Student: A binder has to grip a protein surface where greasy side chains lie among charged ones, and burying a charge without a partner is costly. How does a nanobody manage that on 3-ketoacyl-ACP reductase from Pseudomonadota?

The target is: MPPALPALVDTDDATFDSLFAVNVKGSFNSMRQAATRLSQGGSVVNFSTSVIGLALPGYSVYGASKAAIETMTTIFAKELRGKNITVNAIAPGPTATALFLNGKTAETIERMSKMAALERLGTPDDIAAAVDFLAGPDSRWVNGQTLRANGGLV

The starting nanobody is: QVQLVESGGGLVQAGGSLRLSCAASGFDSDYRTNGWYRQAPGKQRELVAAIFDNGEINYADFVEGRFTISRGNAKNTVYLQMNSLSVEDTAVYYCATLDVSKRRPTRLYWGQGTQVTVSS

The two are predicted to dock like this:
């Protein structure tokens, strides 16, 4: 989850373009390369966000960019029919990373940690474990899905 | 029990330097962010600097390169080196720790504070 972003009406073109270039085009490029590089039995794990479910002011453009990734995930999974490749997304909640923590007061971070039912931030290891599950042999029937790893946030 | 004890405050002339220390004990955490905050009379408590578990650092804009946060090798002591101090830096400085665990709710802990007074 990035630092607070401006409301939709205050978002300039440069900010819009940057978010879409990084999130949407970046994910598109990765998926396109995966289609040529992965052999039978591969996995693609994209990154979305649980912030979509919170509908927070300031995150309309960011949320839209992540929703595009979720849509591409589902459709790309179907397009890979016959290749035995899974395509999923992980949607993390607030996680103790520099990206999430930068620019926030300690008080704000503590309040946000209480939003999840588990009343804590995720750790990088929590998210890594979910990615490992989606990329590994135990998840081969999970395909075209977005997994929310957010401690019951949404 | 978690304890945070600040030291190193005092009176210093403008342009001078001080080094604050924070001794932290009693943490059982998977991920920990340490920070320094300050509160001048009549103002809200504001972030000065934070050092994250992976070693990344964040400074408030007003620091302007004058302060350096660091952590001891065992991660039980956090320092704030303050250089080029001005009267606007006069405040009570608090050590804070955000303690993240996979087994319990996230907690924010505060020290008692140490006074920094910068004379002109």
């Amino acid at each position: 989850m990035p630092p607070a972003l401006p409301a939709l009406v205050d978002t300039d073109d440069a900010t819009f373009d940057s978010l879409f270039a990084v999130n949407v085009k970046g994910s598109f490029n990765s998926m396109r390369q995966a289609a040529t590089r992965l052999s039978q039995g591969g996995s693609v794990v994209n990154f979305s966000t649980s912030v979509i479910g919170l509908a927070l002011p300031g995150y309309s453009v960011y949320g839209a960019s992540k929703a595009a990734i979720e849509t591409m995930t589902t459709i790309f999974a179907k397009e890979l029919r016959g290749k035995n490749i899974t395509v999923n997304a992980i949607a993390p909640g607030p996680t103790a990373t520099a990206l999430f923590l930068n620019g926030k007061t300690a008080e704000t971070i503590e309040r946000m940690s209480k939003m999840a039912a588990l009343e804590r931030l995720g750790t990088p290891d929590d998210i890594a474990a979910a990615v490992d599950f989606l990329a590994g042999p135990d998840s081969r029937w999970v395909n075209g899905q977005t997994l929310r790893a957010n401690g019951g946030l949404v | 029990q978690v304890q945070l004890v600040e030291s190193g405050g005092g009176l210093v002339q403008a342009g001078g330097s001080l080094r604050l220390s924070c001794a932290a004990s009693g943490f059982d955490s998977d991920y920990r962010t340490n920070g320094w905050y300050r509160q001048a009379p009549g103002k809200q408590r504001e972030l000065v600097a934070a050092i994250f578990d992976n070693g990344e650092i964040n400074y408030a804009d007003f620091v302007e390169g004058r302060f350096t946060i660091s952590r001891g090798n065992a991660k039980n002591t956090v320092y704030l080196q303050m250089n080029s101090l001005s009267v606007e830096d006069t405040a009570v400085y608090y050590c804070a720790t955000l303690d993240v665990s996979k087994r319990r709710p996230t907690r924010l802990y505060w020290g008692q504070g140490t006074q920094v007074t910068v004379s002109s």

Tutor: Every structure and binding effect here is computed, not measured. Each trial is compared with the working design, the best so far. Numbering runs sequentially along each chain, without an antibody scheme, and the nanobody's three variable loops are called CDRs.

Student: Take P105N, in CDR3. The starting design has no reliable placement on the target, so its contacts, including Pro105's, are unknown. What happens to binding?

Tutor: The mutation is predicted to impair it. Asn105 cannot be placed either. Losing proline's rigidity may loosen the loop.

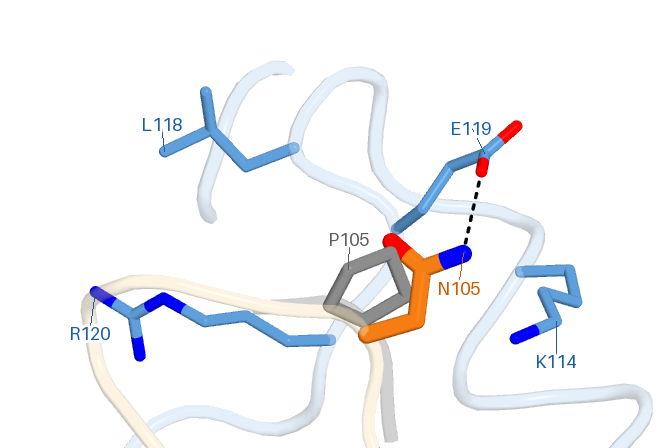
P105N is shown with the old side chain gray, the new one orange, and target Lys114, Leu118, Glu119 and Arg120 blue. Throughout, dashed lines are the polar contacts of just the one model drawn; some don't hold up in repeat predictions, and the text doesn't count them.

Student: If R107Y replaces CDR3's Arg107, whose partners are also unknown, does binding suffer?

Tutor: No, predicted binding holds about steady, and we keep the start. The pose remains uncertain, so contacts offer no explanation.

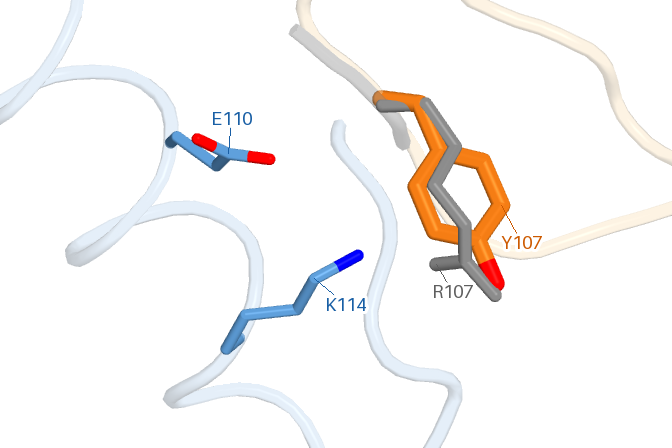
R107Y is shown with target Glu110 and Lys114.

Student: Back at the unplaced Pro105, does P105L give a firmer hold?

Tutor: No, the modelled hold is less firm, again without dependable contacts. Polar and greasy replacements both lose, which suggests that proline's backbone constraint matters.

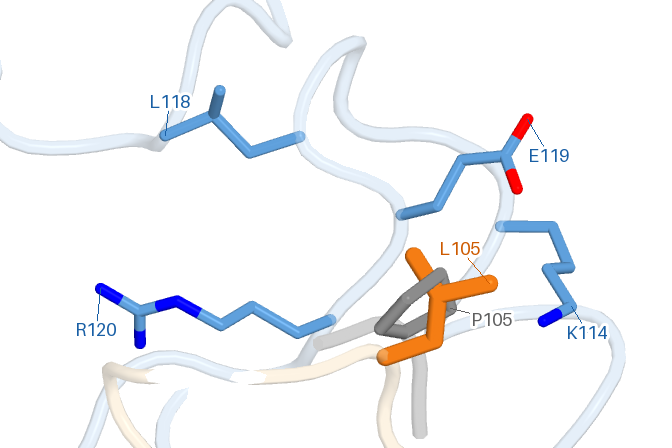
P105L is shown with target Lys114, Leu118, Glu119 and Arg120.

Student: Does Y31M, at a CDR1 tyrosine with no established contacts, make the nanobody bind better?

Tutor: No, computed binding stays about the same, and Tyr31 stays. Where the methionine would sit is unclear.

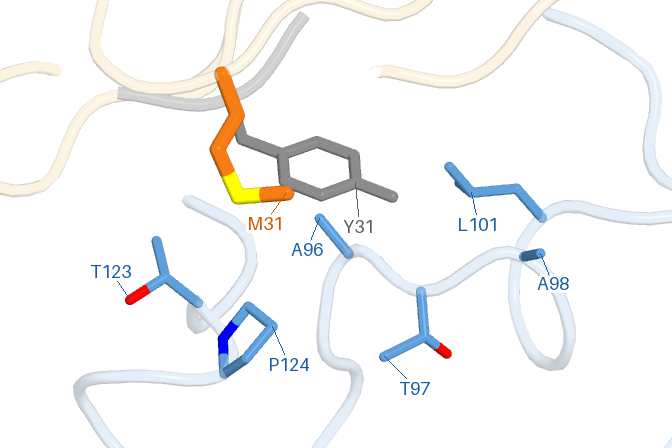
Y31M is shown with target Ala96, Thr97, Ala98, Leu101, Thr123 and Pro124.

Student: T106S removes a methyl group from Thr106, another unplaced CDR3 residue. Is that bad news?

Tutor: Yes, predicted binding suffers. The methyl might help packing or loop shape, but there is no trustworthy pose to check.

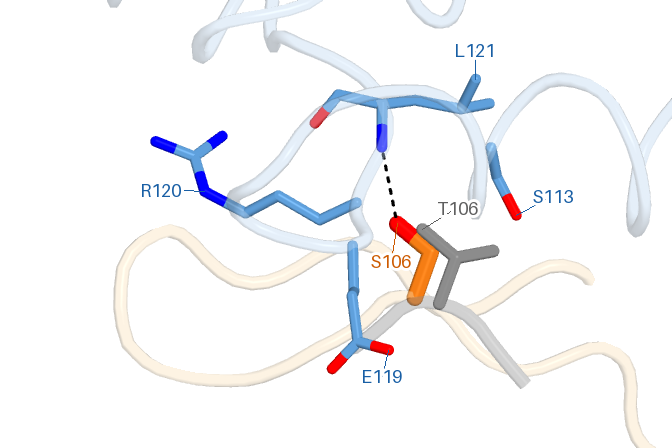
T106S is shown with target Ser113, Glu119, Arg120 and Leu121.

Student: What is the impact of S101L, at a CDR3 serine with unknown partners?

Tutor: Computed binding strength decreases. The placement is still unresolved, and so is the reason.

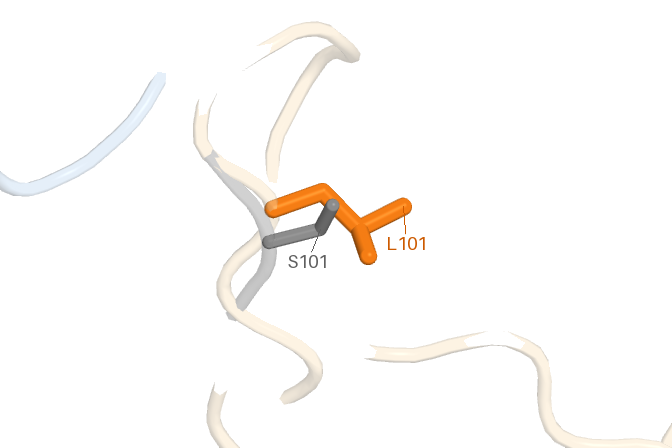
S101L is shown with no target residue near enough to draw.

Student: F52V+T106R changes Phe52 in CDR2 and Thr106 in CDR3, neither reliably placed. And binding?

Tutor: The pair is predicted to impair it. No clear pose emerges, and neither mutation can be blamed separately.

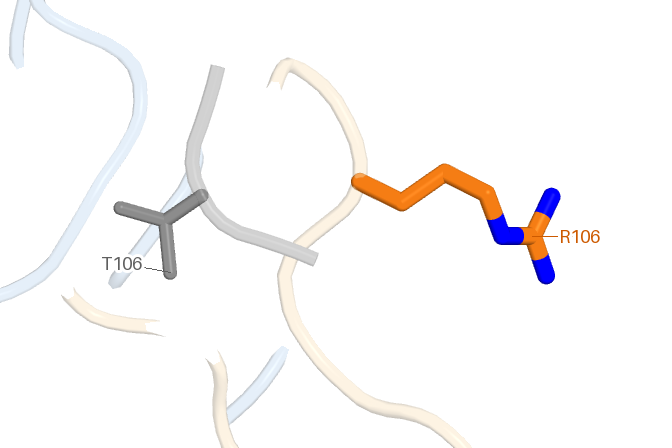
T106R is shown with the old binder laid onto the new pose and no target residue near enough to draw.

Student: If T106D+L108Y replaces Thr106 and Leu108 in CDR3, their contacts likewise unknown, does binding suffer?

Tutor: Yes, it is expected to, so the start remains the working design. Burying an aspartate could be costly, but the pose is doubtful and either mutation could be responsible.

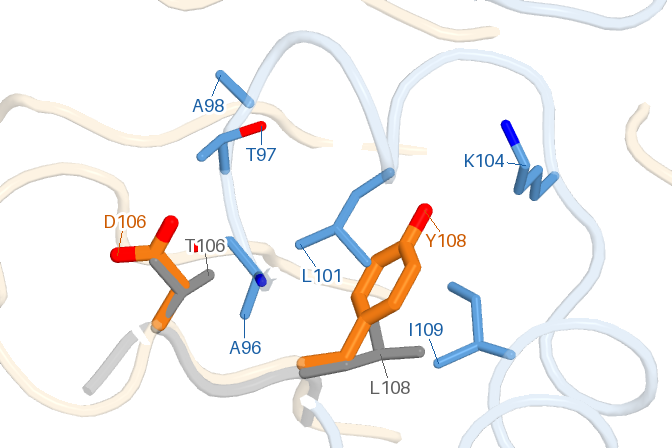
T106D+L108Y is shown, the old binder laid onto the new pose, with target Ala96, Thr97, Ala98, Leu101, Lys104 and Ile109.

Student: Thr33 in CDR1 has no assigned partner either. Does T33V hold the target more firmly?

Tutor: Yes, more firmly in the prediction, and this becomes the working design. There is now a credible pose, with binder Val33 against target Leu101. Valine keeps threonine's shape but swaps its hydroxyl for a methyl, which probably suits that greasy neighbour.

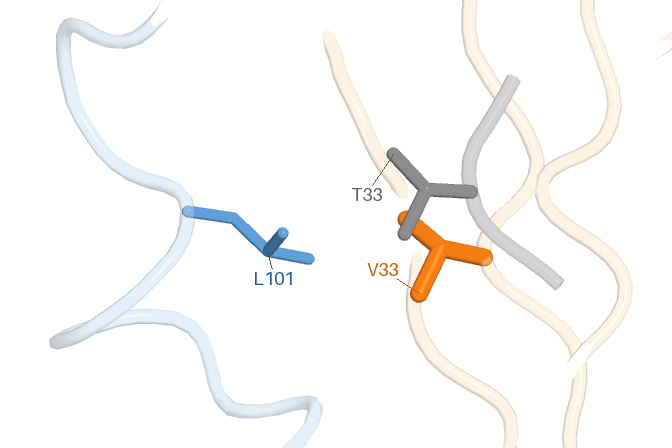
T33V is shown with target Leu101.

Student: Glu56 in CDR2 only grazes target Ala98. Does E56T improve binding?

Tutor: No, predicted binding is about the same, so Glu56 stays. Thr56 also just brushes Ala98, and such marginal contact may explain the indifference. A backbone hydrogen bond from binder Ser101 to target Arg120 disappears without evident cost.

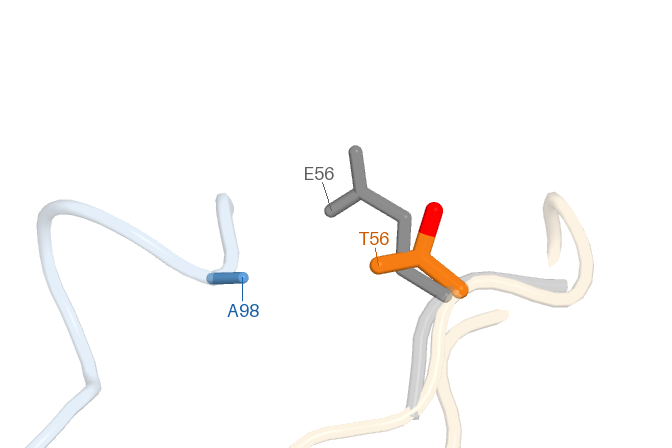
E56T is shown with target Ala98.

Student: Lys102 in CDR3 rests against target Arg120. Is K102E bad news?

Tutor: Yes, modelled binding suffers, and the mutation is dropped. The pose becomes uncertain again. Glutamate might seem a good partner for arginine, but target Asp125 and Asp126 lie nearby and may repel it.

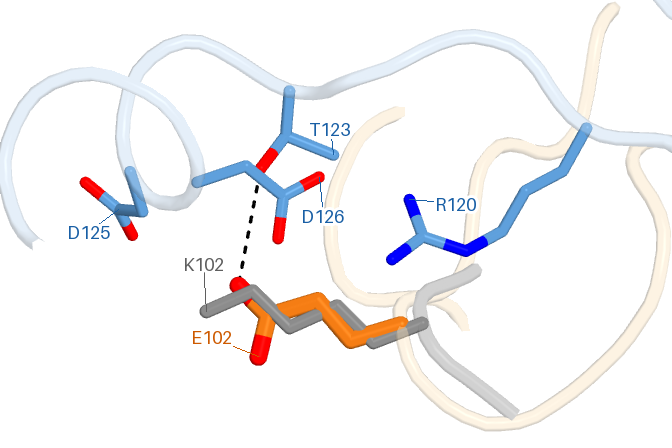
K102E is shown with target Arg120, Thr123, Asp125 and Asp126.

Student: Binder Phe52 lies against target Thr97, Ala98 and Leu101. How does F52A affect binding strength?

Tutor: Predicted strength increases greatly, and F52A joins T33V in the working design. Ala52 hardly reaches target Ala98, but binder Val33 gains packing with target Ala96 and Thr97, and the nanobody's framework Leu47 meets target Leu101.

Some contacts go: binder Leu98 with target Ile109, binder Val100 with target Leu121, and the backbone hydrogen bond from binder Ser101 to target Arg120. The likely reading is that the ring, despite its own contacts, keeps its neighbours from settling onto the target.

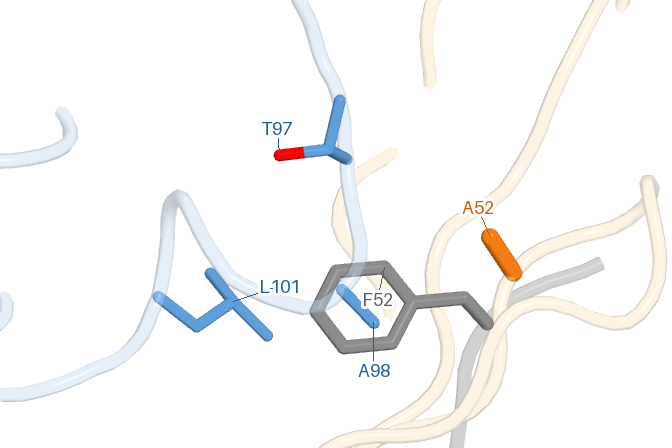
F52A is shown with target Thr97, Ala98 and Leu101.

Student: A52I replaces that alanine and its faint contact with target Ala98. What about binding?

Tutor: It is predicted to be severely impaired, so Ala52 stays. Ile52 presses on target Thr97 and Ala98, and binder Leu98 regains target Ile109. However, binder Leu47 loses target Asn102, binder Leu108 loses target Ile109, and binder Glu56 loses its hydrogen bond to the backbone of target Ala98. As with phenylalanine, bulk here seems to disturb the wider fit.

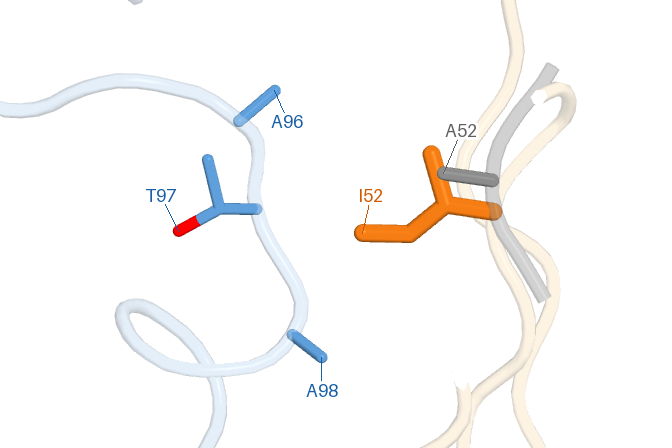
A52I is shown with target Ala96, Thr97 and Ala98.

Student: In the working design, Glu56 touches target Ala98 and hydrogen-bonds to its backbone, while Lys102 lies against target Arg120 and forms a salt bridge with target Asp126. With E56I+K102Q, does binding suffer?

Tutor: Yes, computed binding suffers, and the pair is set aside. Ile56 only skims Ala98, and Gln102 makes a hydrogen bond to Asp126 in place of the salt bridge. Losing either original polar interaction could account for the drop.

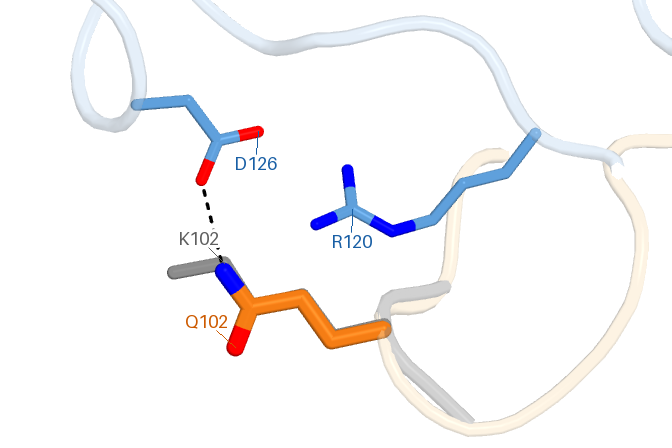
K102Q is shown with target Arg120 and Asp126.

Student: Starting from those same Glu56 and Lys102 contacts, does E56H+K102Y give a firmer hold?

Tutor: Yes, the predicted hold is firmer, and both are carried forward. His56 scarcely meets target Ala98, while Tyr102 lies against target Arg120 and Thr123 and hydrogen-bonds to Thr123. The ring's broad face and hydroxyl may more than repay the lost salt bridge, but neither mutation appears alone, so the credit belongs to the pair.

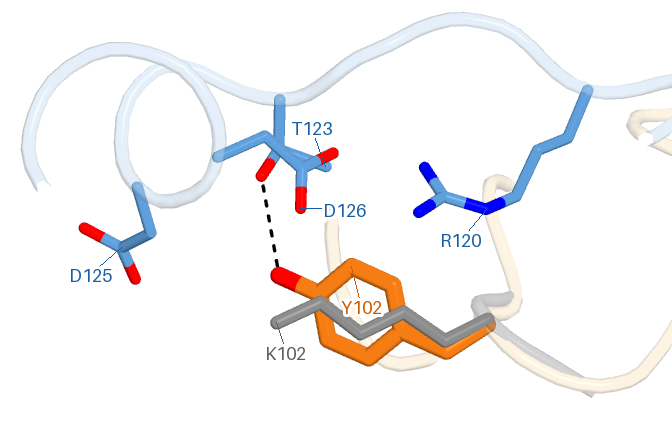
K102Y is shown with target Arg120, Thr123, Asp125 and Asp126.

Student: Which design is best overall?

Tutor: The one carrying T33V+F52A+E56H+K102Y. It is predicted to bind far better than the start, with a confidently modelled interface.

Its sequence is: QVQLVESGGGLVQAGGSLRLSCAASGFDSDYRVNGWYRQAPGKQRELVAAIADNGHINYADFVEGRFTISRGNAKNTVYLQMNSLSVEDTAVYYCATLDVSYRRPTRLYWGQGTQVTVSS

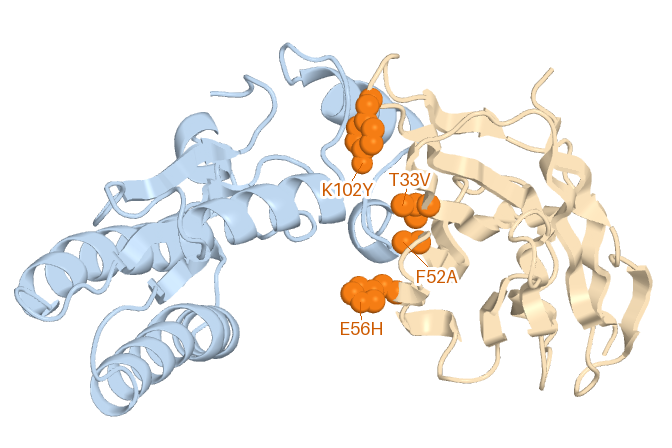
The whole complex is shown with the target pale blue, the binder pale orange, and side chains that differ from the start as orange spheres.

Student: So what does this target want from a binder?

Tutor: The predictions favor close, largely nonpolar packing along target Ala96 to Asn102. Binder Val33 and Leu47 meet target Leu101, while binder Ala50 and Asn58 cover target Ala98. Position 33 does better with valine than threonine, and position 52 with something small.

CDR3 carries much of the rest. Its Pro105 meets target Lys114 and Glu119, its Thr106 hydrogen-bonds with target Lys114, Glu119 and Leu121, its Leu98 covers target Phe100 and Leu121, and its Leu108 sits against target Ala106, Ile109 and Glu110. Binder Tyr31, Val100 and Tyr102 gather around target Thr123, with Tyr102 favored in company with His56.

The predictions argue for keeping the binder's Pro105 and Thr106, avoiding glutamate at 102, and above all avoiding bulk at 52, where a side chain that touches less appears to let its neighbours fit better.